The target is the C-terminal region of a TonB protein from Sphingomonadaceae: MSFLGFAIATSLQAATPAAAAMPPMPEDLNEIPIAEFRNKPTYAYRESLKAKKLTKGCEPTRKVNDGEYYFVSVVMLTDGAGGLKRVTPVSIDCPPLEEYVARYFARTGKDNMQPTADGKPAWRRTMLKFYW

The starting binder is a nanobody (VHH), numbered sequentially rather than by an antibody scheme: QVKLQESGGGLVQPGESLTLSCAVSVRDFSTLDLGWYRQAPGKQREMVASITNKGSTNYLDSVKGRFTVSRDNTKNTVKLQMNSLKPEDTAIYYCNAKSFSPPLFQQYWGQGTQVTVSS

A model of the two together, with the target as the first chain:
């Protein structure tokens, strides 16, 4: 089952007009531009050890001869001025790791997004890669 | 806008063969990694066979030598040839497609097709 239609369906309520306008999340995530950060987040060995425990019972996103990869993508809603309004993980059928990665980018993207050209909120996409 | 449609399931006797087929509606089929998963009642879904966009294959140990996965990039299909079927192969079989366009990874599932091997 495709997970794209279930990107935490809070978007309908967010279309409430007079509040901060929240653009709808595009249905084709490939149309979402790549996130740019003021200071590029650095993935550390300690984060790797924490994340590894969260893969218990999950299938890797890719298996190659010498290892198992977990690619966890998120879409992030910027406020347009360098802030961050939302982080939504793209499902890989491993909710604990998805939530961990979403929290990682919520932390590292806070007040750390490049402003948008028009100053308006926009969706951006990024990913963490784990290899064990 | 990626749709997967499985076909070819059914009821068979032990030792018989089935071919599952999955039609994948997508623009860039040749860039996808494809696979077959199965889920028996009361069990977790498990990978049965996979084939990368470059043609490299991988199989669950219990089906190796009996099952063969293949892909046809001109017809946008992935197939699973299942030979020497056993009752323990009874399950719903799902087609899976994985799209990797960094920094985006997505996967897509079909609705499944039932394979029943009578005992």

The site combines target strands (T61, R62, F71, S73, R125 to M127), helical residues L29 and N30, and loop residues such as I34, I92 and D93. The nanobody meets it mainly through CDR3, with help from D33 in CDR1 and W109 in the framework. Every structure and outcome here comes from a prediction model, not from the bench. Each step mutates the reference, meaning the best design so far, and is compared with it.

Step 1, F105L, gives a far poorer predicted binder. In the reference, the binder's F105 lies against target T61, F71 and I92, and its backbone hydrogen-bonds to S73. With leucine, the model cannot place the nanobody reliably. Leucine is hydrophobic too, so this spot probably needs the size or flat face of a ring.

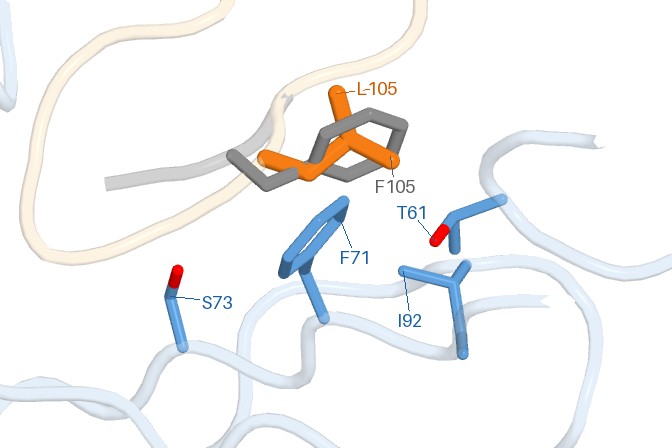
F105L overlaid on the reference pose near target T61, F71, S73 and I92, with the old side chain gray, the new one orange and target residues blue. The close-ups each come from a single predicted structure, whose polar contacts are dashed; some don't hold up in repeat predictions, and the text doesn't count them.

Step 2, F100M/F105P, is also a far poorer predicted binder, with no dependable pose. Methionine replaces the CDR3 ring that rests on target F71 and M127. Proline removes the ring at 105 and leaves no backbone NH to donate a hydrogen bond. Given step 1, the change at 105 could be enough to explain the result.

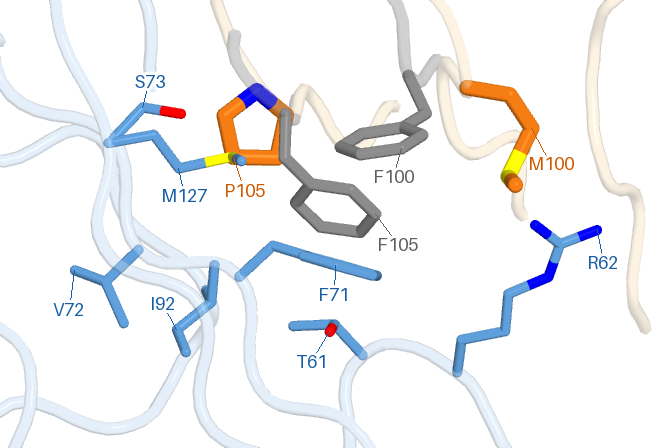
F100M/F105P overlaid on the reference pose, with target T61, F71, S73 and M127.

In step 3, F100Y/P103S makes a far better predicted binder and becomes the reference. The binder's Y100 keeps target F71, trades M127 for T61 and R62, and hydrogen-bonds to the T61 backbone. S103 retains I34 and T126 but gives up the proline's contacts with R125 and M127. The backbone bond to target R125 moves from binder S101 to P102, suggesting that the loop resettles. Either mutation, or both, may supply the gain.

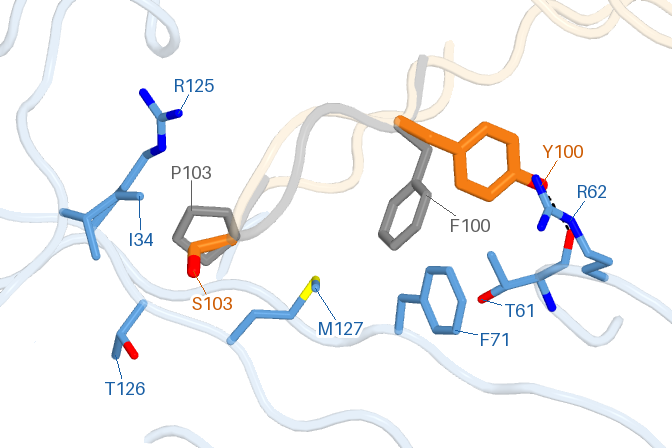
F100Y/P103S among target I34, T61, R62, F71 and T126.

Step 4 tries Y100H/S101R/S103F, and the result is a far poorer predicted binder. Histidine removes the tyrosine that reaches the target's T61 backbone. Arginine replaces a serine now hydrogen-bonded to target N30, bringing positive charge near R125, while phenylalanine adds bulk by I34 and T126. No convincing complex emerges, and the three effects cannot be separated.

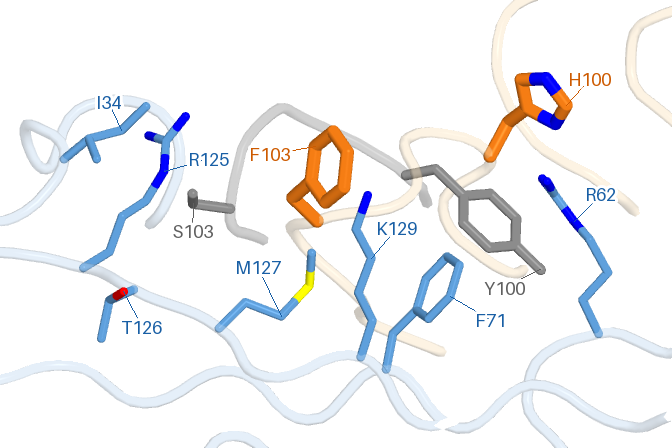
Y100H and S103F overlaid on the reference pose, with target I34, R62, F71 and T126.

Step 5, Y100E/L104F, yields a far poorer predicted binder whose placement is uncertain. The binder loses its ring against target T61, R62 and F71, although glutamate could in principle pair with R62. At the same time, a larger, stiffer side chain replaces L104, which nestles against target L29, N30 and R125. This step alone cannot assign the blame.

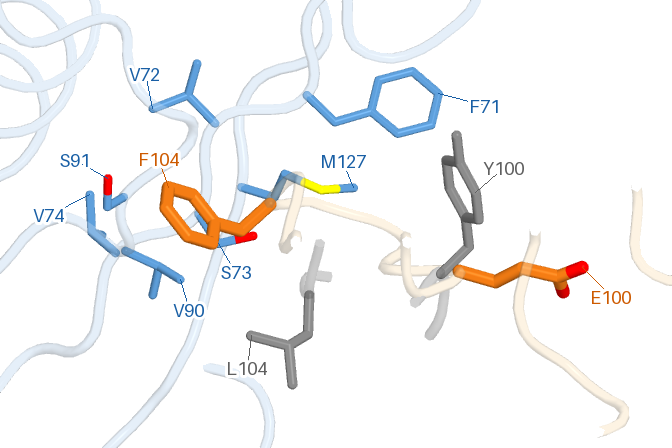
Y100E/L104F overlaid on the reference pose, with target F71, S73, V90 and M127.

With S101N/L104F, step 6 again produces a far poorer predicted binder. Binder N101 loses the hydrogen bond to target N30 and only grazes R125 and M127. F104 keeps L29 and R125 but exchanges N30 for S73. Elsewhere, binder Y37 leaves E59, Y100 no longer rests on T61, and P102 loses its backbone bond to R125. Larger side chains at one or both positions seem to unseat the loop.

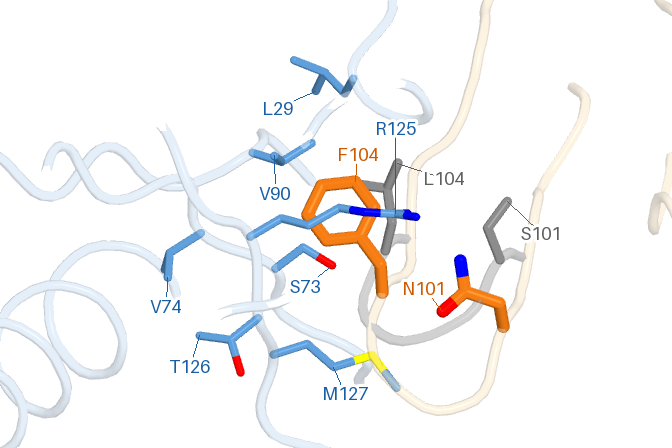
S101N/L104F beside target L29, S73, R125 and M127.

Step 7, R27S/D33H/K98N, is a far poorer predicted binder and has no trustworthy pose. In CDR1, R27 only brushes target D28, whereas D33 forms a salt bridge with R62 that histidine cannot reproduce. In CDR3, K98 lies against target T61, and asparagine is shorter. The lost salt bridge is a plausible cause, but it is not tested alone.

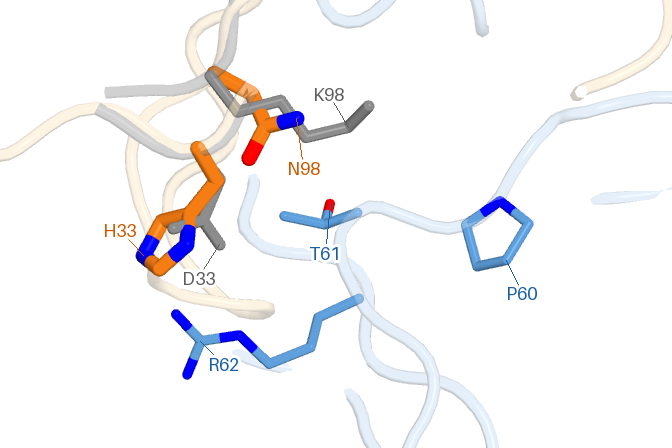
D33H and K98N overlaid on the reference pose, with target P60, T61 and R62.

In step 8, D33Y/S101N/Q107L gives a far poorer predicted binder, which the model cannot position with confidence. Each mutation disturbs a polar contact: binder D33 with target R62, S101 with N30, and Q107 with D93 and the I92 backbone. Leucine's side chain cannot hydrogen-bond at all, so it would probably be a poor neighbor for D93.

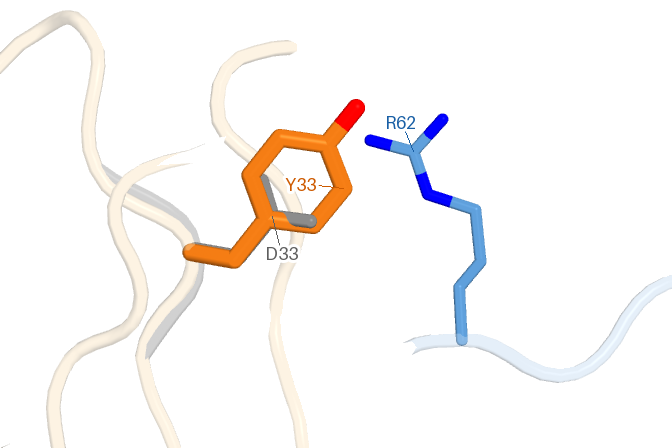
D33Y overlaid on the reference pose, next to target R62.

Step 9, L104G, makes a far poorer predicted binder, and no reliable pose remains. Glycine removes the side chain that covers target L29, N30 and R125, and it makes the backbone more flexible. Because this mutation comes alone, it shows that position 104 matters, probably through packing, loop shape or both.

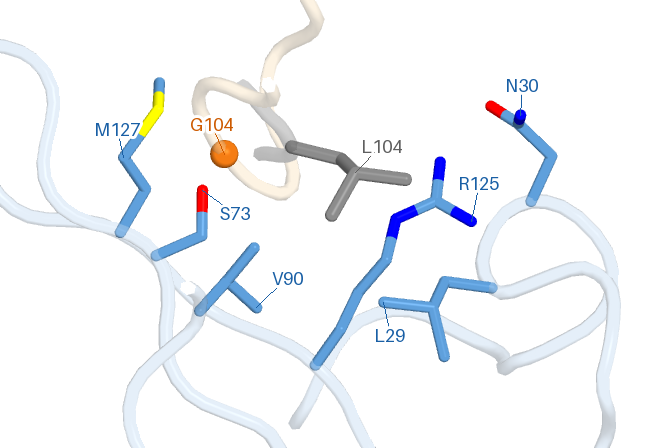
L104G overlaid on the reference pose, with target L29, N30 and R125.

Step 10 combines D33Y/L104M/F105L into a far poorer predicted binder with no settled placement. The binder gives up its salt bridge from 33 to target R62, the branched leucine against L29, and the ring against F71 and I92. F105L was already damaging by itself, so we learn little about methionine at 104.

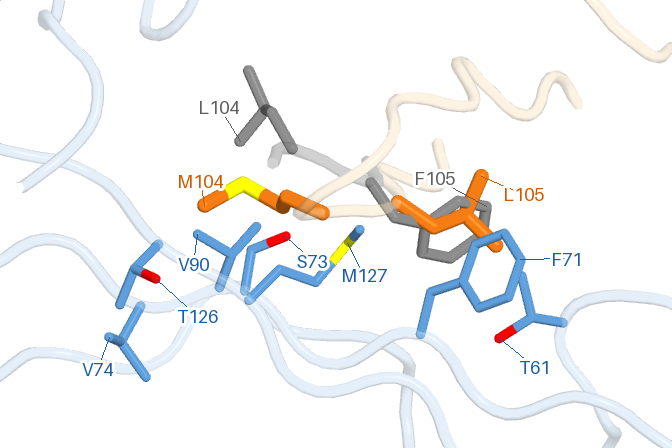
L104M and F105L overlaid on the reference pose, with target T61, F71, S73 and M127.

Step 11, F105Y, is about equal to the reference as a predicted binder and is not carried forward. Tyrosine preserves the packing on target T61, F71 and I92 and the backbone bond to S73, though binder Q107 loses its bond to the I92 backbone. Compare step 1: this spot appears to need the ring and to tolerate a hydroxyl on it.

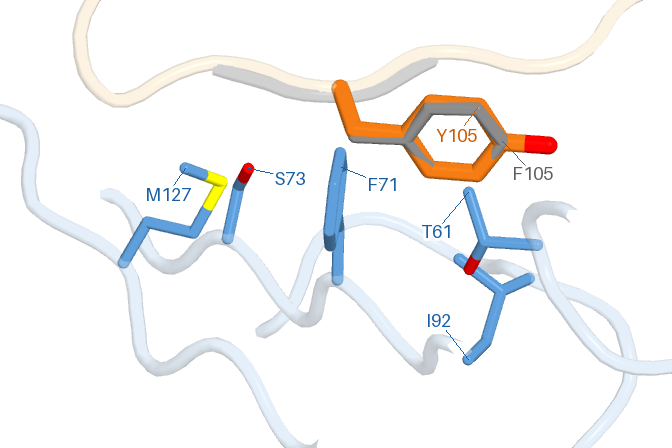
F105Y against target T61, F71, S73 and I92.

In step 12, L104K leaves a far poorer predicted binder without a credible pose. Lysine puts a positive charge where the binder's leucine meets hydrophobic L29 and positively charged R125 on the target. Repulsion and the loss of branched packing are both likely costs. Together with step 9, this suggests that the position needs a well-fitting nonpolar side chain.

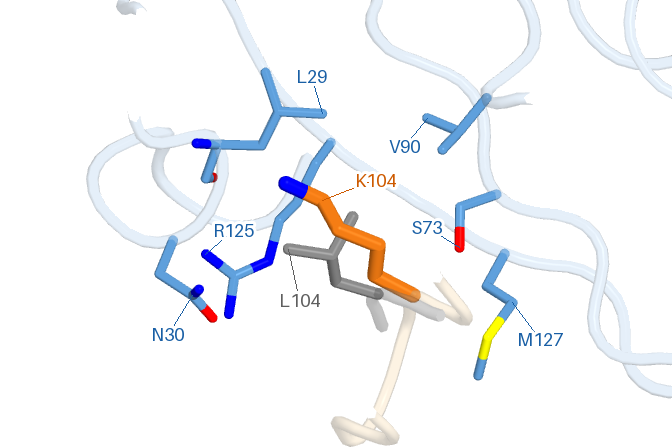
L104K overlaid on the reference pose, with target L29, N30 and R125.

Step 13, Q107K, gives a better predicted binder and becomes the reference. The binder's glutamine hydrogen-bonds to target D93 and the I92 backbone. Lysine keeps the backbone bond, packs against I92, and forms salt bridges with both E59 and D93. Binder Y37 also gains a hydrogen bond to E59 and Q1 reaches D28, while Y100 loses its bond to the T61 backbone. Placing a positive charge between two acids is the likely benefit.

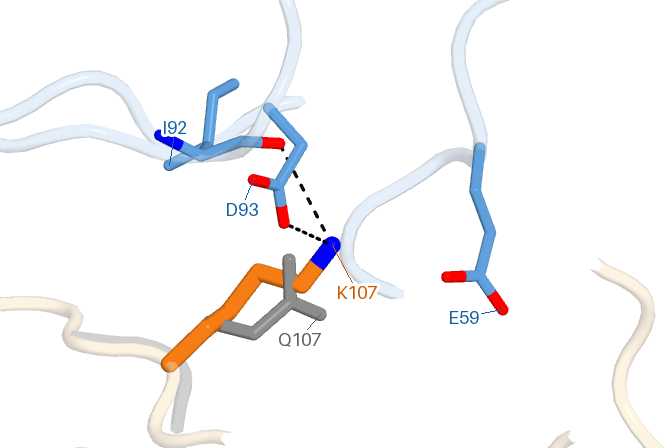
Q107K with target E59, I92 and D93.

Step 14 applies F105Y to this new reference, giving a predicted binder that is neither better nor poorer. The binder's ring again meets target T61, F71 and I92, and the backbone bond to S73 holds. Binder Q1 drops its contact with D28. The hydroxyl finds no partner on the target, and the reference stands.

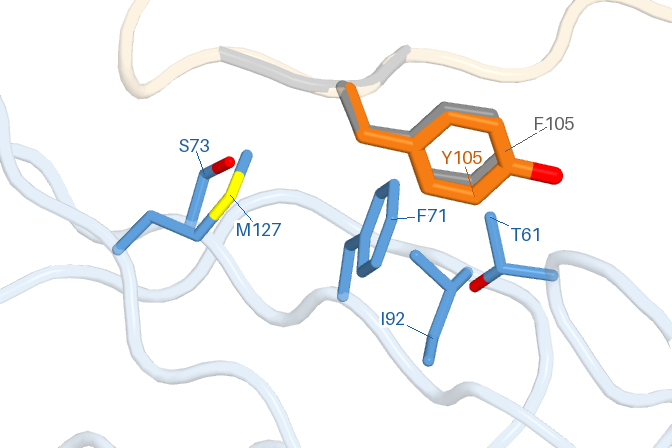
F105Y in the K107 background, with target T61, F71, S73 and I92.

In step 15, Y100E/S103Y/F105Y is a better predicted binder and takes over as the reference. Binder E100 gives up target T61 but stays on F71 and forms a salt bridge with R62. Y103 keeps I34 and T126 and extends to M127. Y105 retains the phenylalanine's contacts, while L104 loses touch with R125. F105Y was neutral alone, so the gain probably comes from 100, 103 or the combination. Y100E also appeared in step 5, which now points suspicion at its partner L104F, although the backgrounds differ.

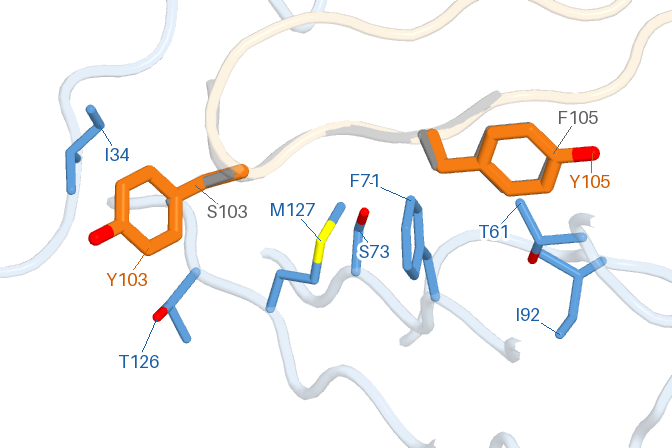
S103Y and F105Y with target I34, T61, F71, I92, T126 and M127.

The best design overall is that of step 15, a far better predicted binder than the start, with a confidently modelled interface. Relative to the start it carries F100E/P103Y/F105Y/Q107K: QVKLQESGGGLVQPGESLTLSCAVSVRDFSTLDLGWYRQAPGKQREMVASITNKGSTNYLDSVKGRFTVSRDNTKNTVKLQMNSLKPEDTAIYYCNAKSESPYLYQKYWGQGTQVTVSS

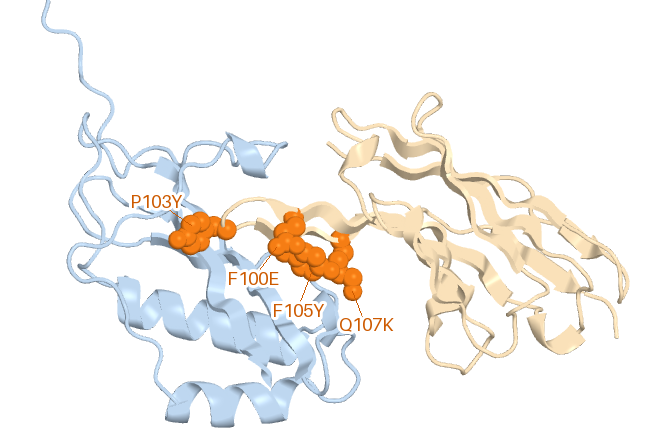
The whole final complex, with the target pale blue, the binder pale orange and side chains that differ from the start shown as orange spheres.

For this target, the predictions favor a CDR3 with a nonpolar center and complementary charges on either side. Keep leucine at binder position 104 against target L29 and N30, and phenylalanine or tyrosine at 105 against T61, F71 and I92. Put lysine at 107 to pair with E59 and D93, which also accept hydrogen bonds from framework Y37 and W109, respectively.

Binder positions 100 and 103 allow more variety. The best design uses glutamate at 100 to pair with target R62 and tyrosine at 103 to cover I34, T126 and M127, though neither was tested alone. It also keeps S101 bonded to N30 and the P102 backbone bonded to R125.

The predictions argue most clearly against glycine or lysine at binder position 104 and against losing the ring at 105. Be wary too of phenylalanine at 104, larger residues at 101 and replacing D33, all of which appeared only in poorer predicted binders, but always alongside other mutations.